Researcher: The target is cDNA FLJ38764 fis, clone KIDNE2014298, highly similar to Ankyrin repeat domain-containing protein 10.

Target sequence: MSAAGAGAGVEAGFSSEELLSLRFPLHRACRDGDLATLCSLLQQTPHAHLASEDSFYGWTPVHWAAHFGKLECLVQLVRAGATLNVSTTRYAQTPAHIAAFGGHPQCLVWLIQAGMASA

Starting nanobody, numbered sequentially: QVQLVESGGGLVQAGDSLRLSCAASGRTFSIKAVAWFRQAPGKEREFVAAISISSGTTYYADSVRGRFTISKDNAKNTVNLRMNSLKSEDTAIYYCAASDGLDPRYIEEAIMYSYWGQGTQVTVSS

Here is the predicted structure of the unmutated complex.
Amino acid sequence: MSAAGAGAGVEAGFSSEELLSLRFPLHRACRDGDLATLCSLLQQTPHAHLASEDSFYGWTPVHWAAHFGKLECLVQLVRAGATLNVSTTRYAQTPAHIAAFGGHPQCLVWLIQAGMASA
Amino acid sequence: QVQLVESGGGLVQAGDSLRLSCAASGRTFSIKAVAWFRQAPGKEREFVAAISISSGTTYYADSVRGRFTISKDNAKNTVNLRMNSLKSEDTAIYYCAASDGLDPRYIEEAIMYSYWGQGTQVTVSS
């Protein structure tokens, strides 16, 4: 069920933090490194939603985890079936680009190595 | 995991100066940026200033540039906001925020900050 029409009308009254929490809880868990919440959400999340882009930057949960250096979240997302080398629609940014921007060489190295193994 | 505690707020006269401090504790080694935001009654939270922890690069909202200075104190493990030439329009609750990521394009965006203090009140009387 798409929320595109309903999301547009409701957003007028919500702050960005409220929207992140209400519409993008998987992304928020990845930003915060909240592994317990992430794992709980993954048990309830259809596989197709693992690549959902947020409405702010077009980042997927993997992009959020990479930017904020949340390696354990990255590992769990990939184990749940998230596509590792997804470019964002808006700016064609990969998780490796975002990890480099966020200053997280450990995540960058992991992403490169995991991408090589899956290729 | 990271706790932030603001201090230094208070009631002052227009034209006065104040210094706010943000003390960080917990797992602070991952913090890449610290910022100050403020929220006046009936208004949305707005960006004030930020500092990159590694480079020391500073960022300011236009409304405070030239009057406010953000700096870090490595000896005390604090980030400070020196506010000079205060105006009544600077009256707000000031929040310290910290992020595990740094992207200059989004440094002013509140959703980029995972850790927030409880805030300290600054009131500037005319």
């Amino acid at each position: 069920m798409s929320a595109a029409g309903a999301g547009a009308g409701v957003e007028a009254g919500f702050s960005s933090e409220e929207l992140l929490s209400l519409r993008f809880p998987l992304h928020r868990a990845c930003r915060d490194g909240d592994l317990a919440t992430l794992c709980s959400l993954l048990q309830q999340t259809p596989h197709a939603h693992l690549a959902s882009e947020d409405s702010f930057y077009g980042w997927t949960p993997v992009h959020w985890a990479a930017h904020f250096g949340k390696l354990e979240c990255l590992v769990q997302l990939v184990r749940a079936g998230a596509t590792l080398n997804v470019s964002t629609t808006r700016y064609a940014q990969t998780p490796a680009h975002i990890a480099a921007f966020g200053g997280h060489p450990q995540c960058l190295v992991w992403l490169i190595q995991a991408g090589m193994a899956s290729a | 995991q990271v706790q932030l505690v603001e201090s230094g707020g208070g009631l002052v006269q227009a034209g006065d100066s104040l210094r706010l401090s943000c003390a960080a504790s917990g797992r602070t080694f991952s913090i890449k940026a610290v910022a100050w935001f403020r929220q006046a009654p009936g208004k949305e939270r707005e960006f004030v200033a930020a500092i990159s922890i590694s480079s020391g690069t500073t960022y300011y909202a236009d409304s405070v540039r030239g009057r406010f200075t953000i700096s870090k104190d490595n000896a005390k493990n604090t980030v400070n906001l020196r506010m000079n030439s205060l105006k009544s329009e600077d009256t707000a609750i000031y929040y310290c925020a910290a992020s595990d990521g740094l992207d200059p394009r989004y440094i002013e965006e509140a959703i980029m900050y995972s850790y927030w203090g409880q805030g300290t009140q600054v009131t500037v009387s005319s």

Modeller: Every structure and binding effect here is a computed prediction, not a measurement.

Researcher: The first mutant puts leucine in place of Ile53, a binder CDR2 residue without steady target contact. What happens?

Modeller: Predicted affinity holds level, so the starting sequence remains the working design. Leucine finds no partner either, though binder Lys32 gains contact with target Gly103.

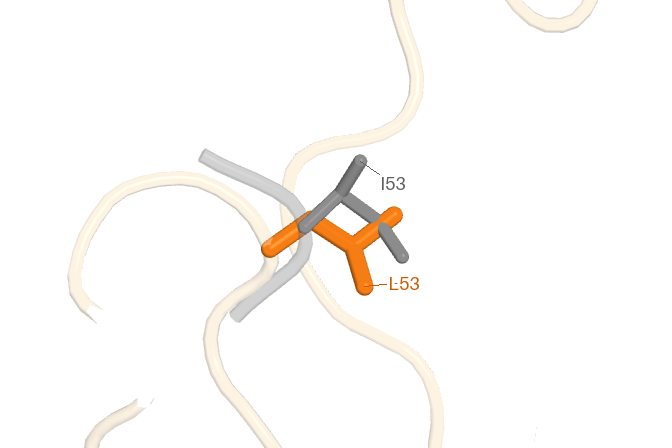
Leucine in place of Ile53, with no target residue near enough to draw; close-ups show old side chains gray, new ones orange and target residues blue. Throughout, dashed lines are the polar contacts of just the one model drawn; the text goes by what most predictions agree on, which may be fewer bonds.

Researcher: What about aspartate in place of Glu109, in CDR3, which grazes target Tyr57?

Modeller: Predicted affinity rises, and this becomes the working design. Asp109 hydrogen-bonds to Tyr57, probably because the shorter side chain positions its carboxylate better. Binder Met112 loses contact with target Trp59.

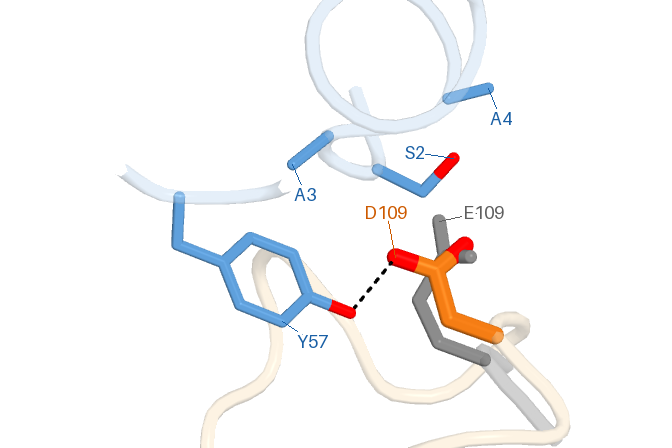
Aspartate in place of Glu109, beside target Tyr57.

Researcher: Also in CDR3, take leucine in place of Ile111 and phenylalanine in place of Ser114. Ile111 rests against target Ser16, Glu17, Leu20, Phe56 and Tyr57, with a backbone hydrogen bond to Arg31. Ser114 hydrogen-bonds to target Asp32 and the Arg31 backbone.

Modeller: Predicted affinity falls sharply, and no reliable binding pose emerges. Leucine may fit the hydrophobic patch poorly, or phenylalanine may crowd a polar spot.

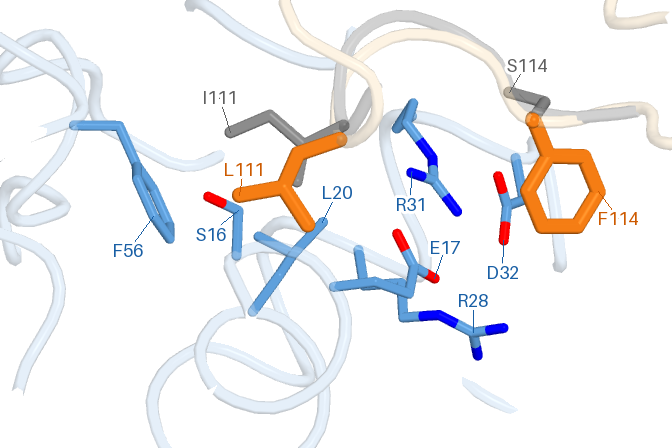
Leucine at 111 and phenylalanine at 114, overlaid on the earlier pose near target Leu20, Arg31 and Asp32.

Researcher: And valine in place of Gly101, with tryptophan in place of Tyr106? The glycine skims target His67, Phe68, Gly102 and His104; the tyrosine lies against target Tyr57 and Trp59.

Modeller: The pair makes predicted affinity fall. Tryptophan keeps both aromatic partners, and valine meets His67 and Phe68. Other contacts form, but binder Asp100 loses its Phe68 contact and His104 hydrogen bond, and binder Met112 trades target Trp64 for Trp59. The added bulk may shift the loop.

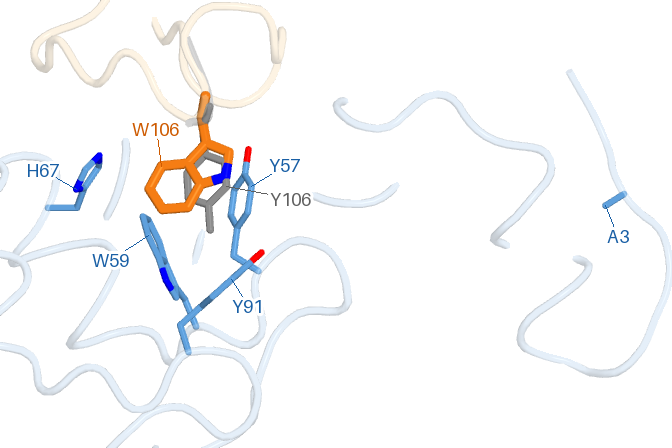
Tryptophan in place of Tyr106, near target Tyr57 and Trp59.

Researcher: Suppose we put asparagine in place of Tyr106, and arginine in place of Ser99, which brushes target Phe68.

Modeller: Predicted affinity falls. Arginine hydrogen-bonds to target His67, but asparagine keeps only Tyr57, and binder Ile111 loses target Leu20. Either mutation could be responsible.

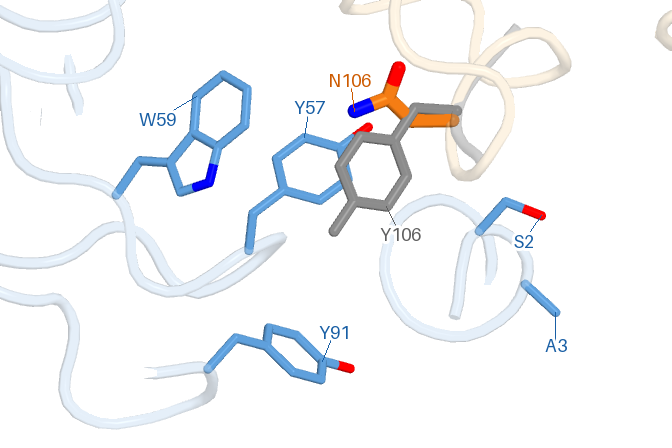
Asparagine in place of Tyr106, near target Tyr57 and Trp59.

Researcher: Next come asparagine in place of Asp100, aspartate in place of Gly101 and aspartate in place of Tyr113. Asp100 touches target Phe68, forms a salt bridge with Lys70 and makes a backbone hydrogen bond to His104. Gly101 skims the target, and Tyr113 grazes its Arg31.

Modeller: There is a steep fall in predicted affinity, with no dependable pose. The new charges may disturb the loop, but the three mutations cannot be separated.

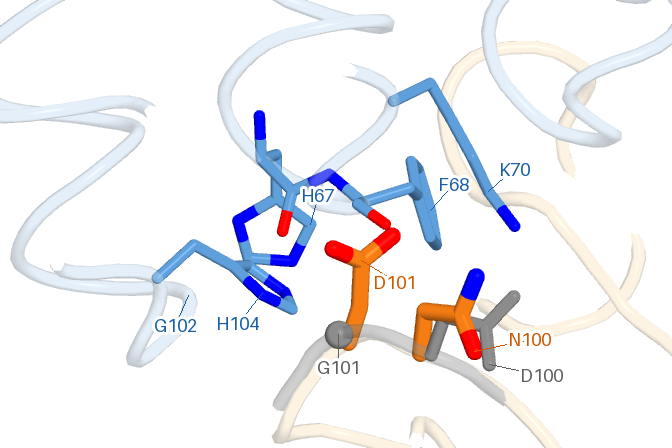
Asparagine at 100 and aspartate at 101, overlaid on the earlier pose near target Phe68, Lys70 and His104.

Researcher: What about only serine in place of Asp100, the partner of target Lys70?

Modeller: Predicted affinity is about unchanged, and the working design stays. Serine gives up the salt bridge, keeps the His104 bond and hydrogen-bonds to the target's Phe68 backbone. The charge appears dispensable.

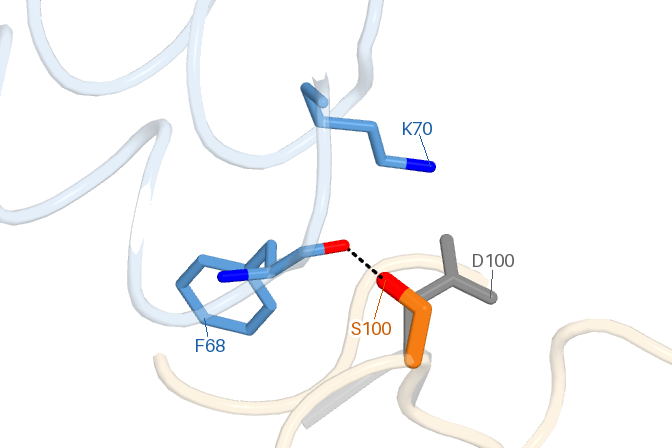
Serine in place of Asp100, beside target Phe68 and Lys70.

Researcher: And alanine in place of Ser114, which hydrogen-bonds to target Arg31 and Asp32?

Modeller: Predicted affinity hardly moves, so this is not kept either. Alanine simply sits against both residues. Serine's bonds may gain little over those it could make with water.

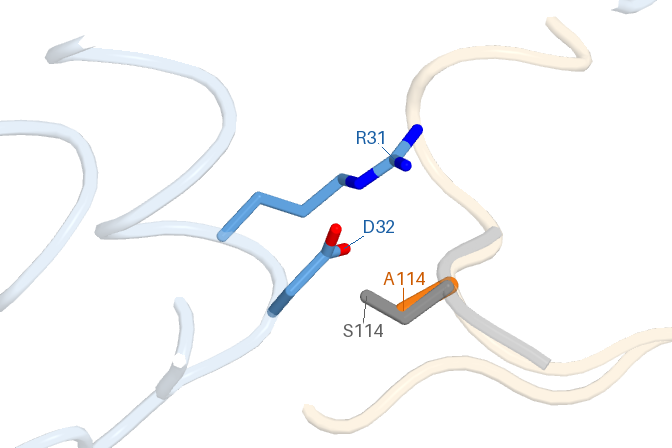
Alanine in place of Ser114, beside target Arg31 and Asp32.

Researcher: Consider proline in place of Arg105, which grazes target Gln93 and Phe101, with leucine in place of Ile111 on the hydrophobic patch.

Modeller: Predicted affinity falls a long way. Leucine retains isoleucine's partners, proline has none, and binder Asp103 gains target His67. These contacts don't explain the loss; proline may strain the loop, or leucine may fit less snugly.

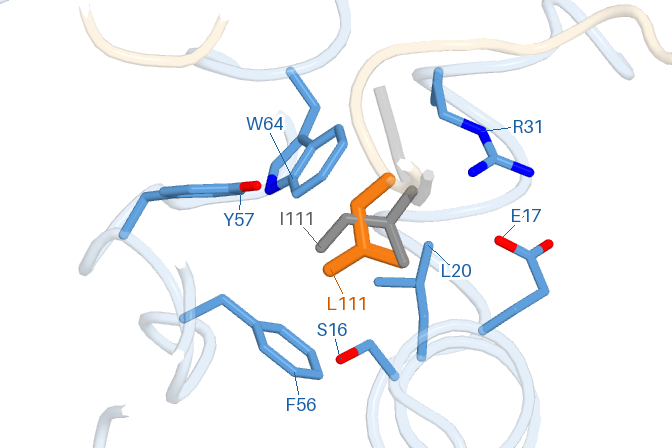
Leucine in place of Ile111, among target Leu20, Phe56 and Tyr57.

Researcher: Now take phenylalanine in place of both Arg105 and Ile111, plus valine in place of Leu102, which brushes target His67, Phe101 and Gly102.

Modeller: Predicted affinity falls heavily, leaving no trustworthy pose. A ring may be too large for the space at 111, though the other mutations could contribute.

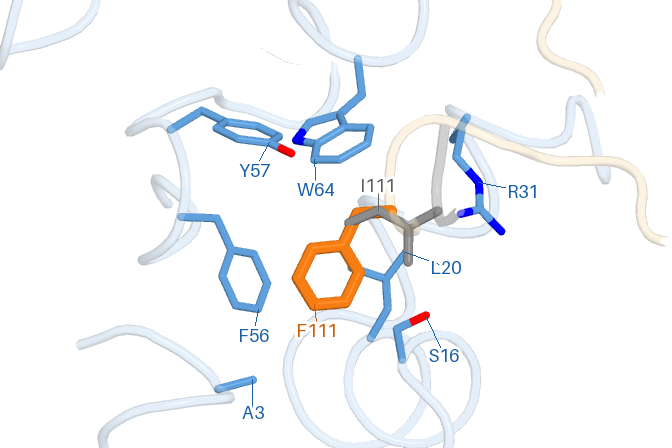
Phenylalanine in place of Ile111, among target Leu20, Phe56 and Tyr57.

Researcher: How about serine in place of Asp100, asparagine in place of Tyr106 and threonine in place of Ile31? That last residue, in binder CDR1, has no steady target contact.

Modeller: Predicted affinity rises, and all three enter the working design. Ser100 bonds to target Phe68 and His104 as before, Asn106 touches Tyr57, and Thr31 stays clear of the target. The contacts don't account for the gain. Serine alone is neutral and asparagine also appears in a poorer mutant, so no single mutation earns the credit.

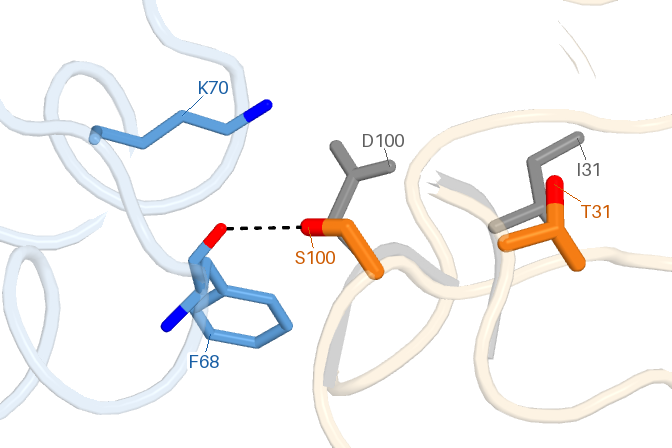
Serine at 100 and threonine at 31, with target Phe68 and Lys70.

Researcher: What of arginine in place of both Ile111 and Ser114, with phenylalanine in place of Tyr113? All three touch target Arg31, the tyrosine only lightly.

Modeller: The fall in predicted affinity is large, and the pose is uncertain. Long, positive side chains plausibly suit neither the hydrophobic patch nor the neighbourhood of Arg31.

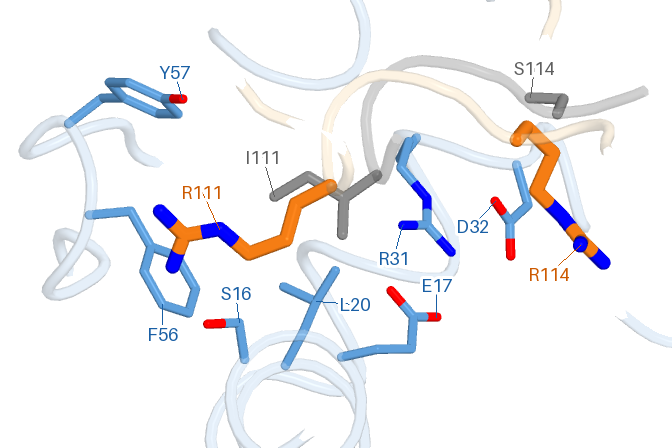
Arginines at 111 and 114, near target Leu20, Arg31 and Asp32.

Researcher: Take proline in place of Asp103, which grazes target His67, and asparagine in place of Tyr113, beside target Arg31.

Modeller: Predicted affinity falls steeply, without a credible pose. Such light contacts suggest that one or both residues matter for loop shape.

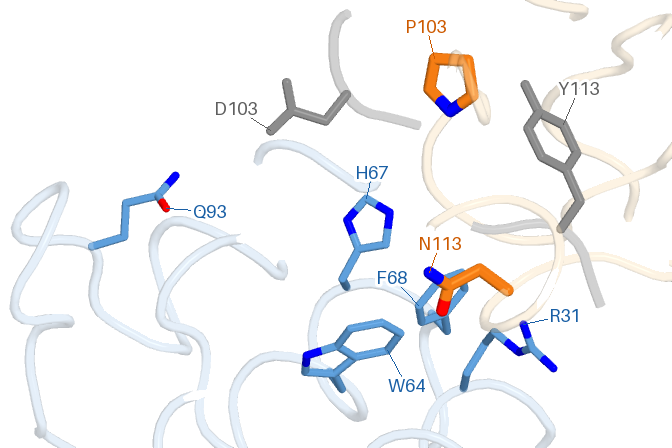
Proline at 103 and asparagine at 113, overlaid on the earlier pose near target Arg31 and His67.

Researcher: And glycine in place of Asp103 by itself?

Modeller: Predicted affinity falls sharply. Glycine still brushes target His67, and also Phe101, so contacts say little. Aspartate may brace a turn, a role that neither glycine nor proline would fill.

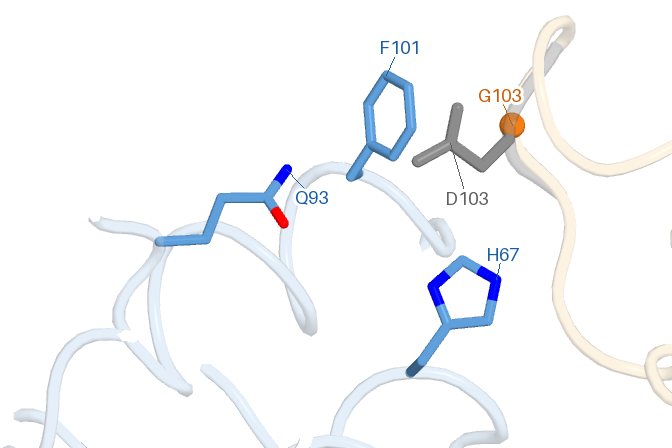
Glycine in place of Asp103, near target His67, Gln93 and Phe101.

Researcher: Next is valine in place of Ala110, which lacks steady target contact, with alanine in place of Ser114, still bonded to target Arg31 and Asp32.

Modeller: Predicted affinity rises, giving a new working design. Ala114 rests on Arg31, while Val110 has no steady partner. Alanine alone is neutral in an earlier background, so valine may help, perhaps by steadying the loop.

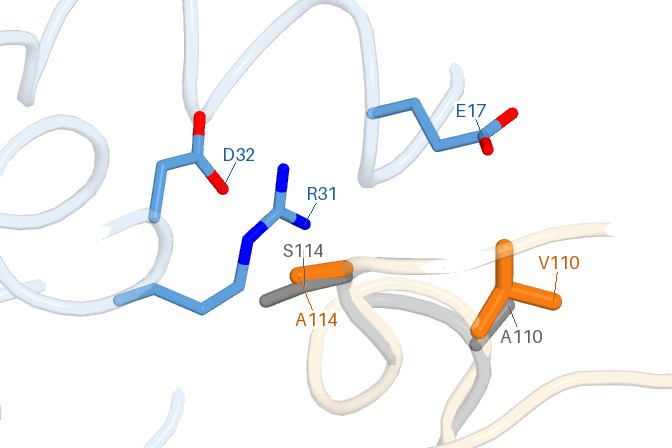
Alanine at 114 and valine at 110, with target Glu17, Arg31 and Asp32.

Researcher: What about glycine in place of Val110 and leucine in place of Tyr113, which still grazes target Arg31?

Modeller: Predicted affinity falls far, and no pose is convincing. Glycine's flexibility or the loss of the tyrosine may unsettle CDR3.

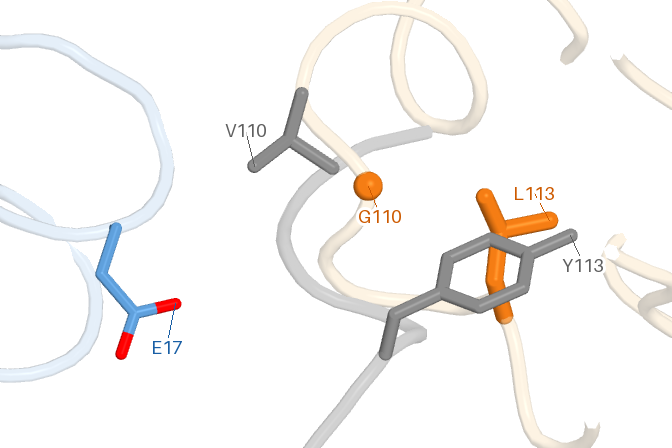
Leucine at 113 and glycine at 110, with target Glu17.

Researcher: Consider tyrosine in place of both Ser100 and Gly101, which sit by target Phe68 and His104, plus valine in place of Asp109, the partner of target Tyr57.

Modeller: Again predicted affinity falls greatly, with no reliable pose. Two rings probably crowd this surface, and valine's side chain cannot hydrogen-bond.

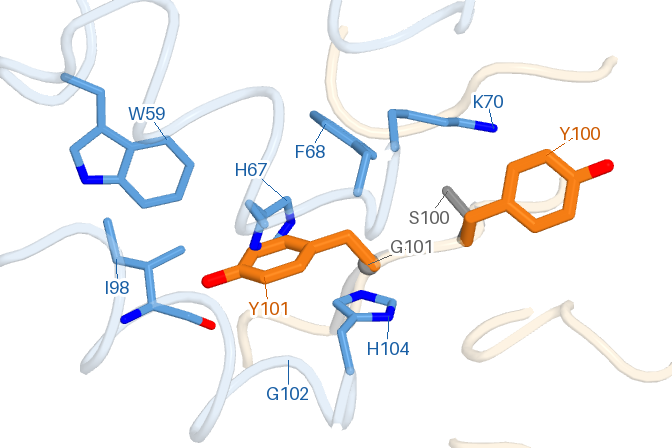
Tyrosines at 100 and 101, overlaid on the earlier pose near target His67, Phe68 and His104.

Researcher: And phenylalanine in place of Leu102, which brushes target His67, Phe101 and Gly102?

Modeller: Predicted affinity stays much the same, as does the working design. The ring makes the same glancing contacts, suggesting spare room. Binder framework residue Arg45 gains a salt bridge to target Glu17, without evident benefit.

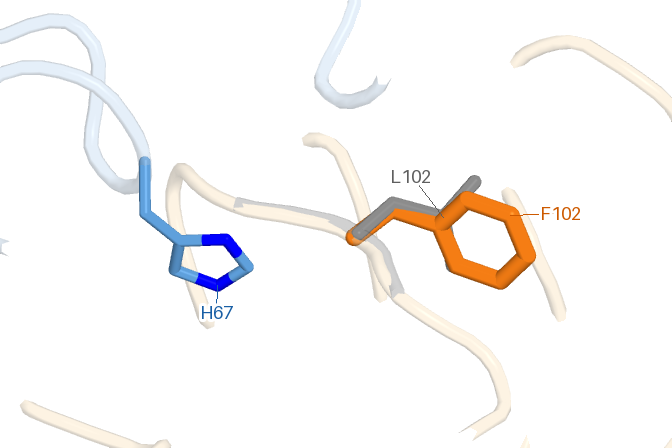
Phenylalanine in place of Leu102, near target His67.

Researcher: Which design comes out best?

Modeller: The one carrying Thr31, Ser100, Asn106, Asp109, Val110 and Ala114. Its predicted affinity is far above the start's, and its interface is confidently modelled.

Final sequence: QVQLVESGGGLVQAGDSLRLSCAASGRTFSTKAVAWFRQAPGKEREFVAAISISSGTTYYADSVRGRFTISKDNAKNTVNLRMNSLKSEDTAIYYCAASSGLDPRNIEDVIMYAYWGQGTQVTVSS

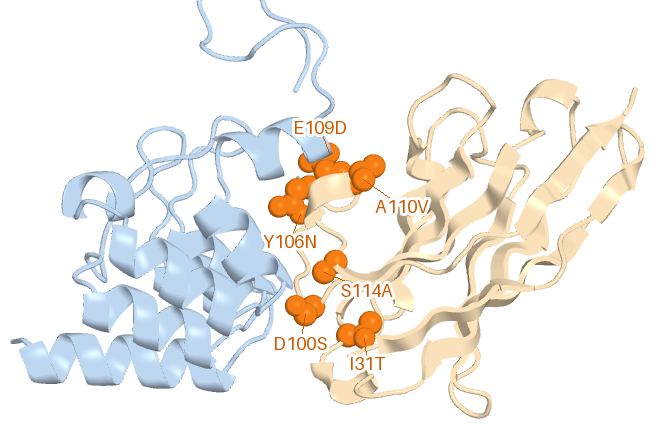
The final complex, with the target pale blue, the binder pale orange and mutated side chains as orange spheres.

Researcher: What does this target want from a binder?

Modeller: The predictions favor an interface carried by CDR3. Isoleucine at 111 covers the patch around target Leu20, Phe56 and Tyr57, while methionine at 112 lies against Tyr57, Trp64 and Phe68. Target Tyr57 also takes a hydrogen bond from a short aspartate at 109 and contact from Asn106. Small residues suit 100, beside target Phe68 and His104, and 114, beside target Arg31. Binder Asp103 and Pro104 meet target Phe101, and CDR1's Lys32 reaches target Gly103 and His104.

They also favor keeping Asp103 and valine at 110, perhaps for loop shape. They disfavor replacing Gly101, Arg105, Ile111 or Tyr113, or adding bulk at 100 or 114, although those warnings all rest on combined mutations.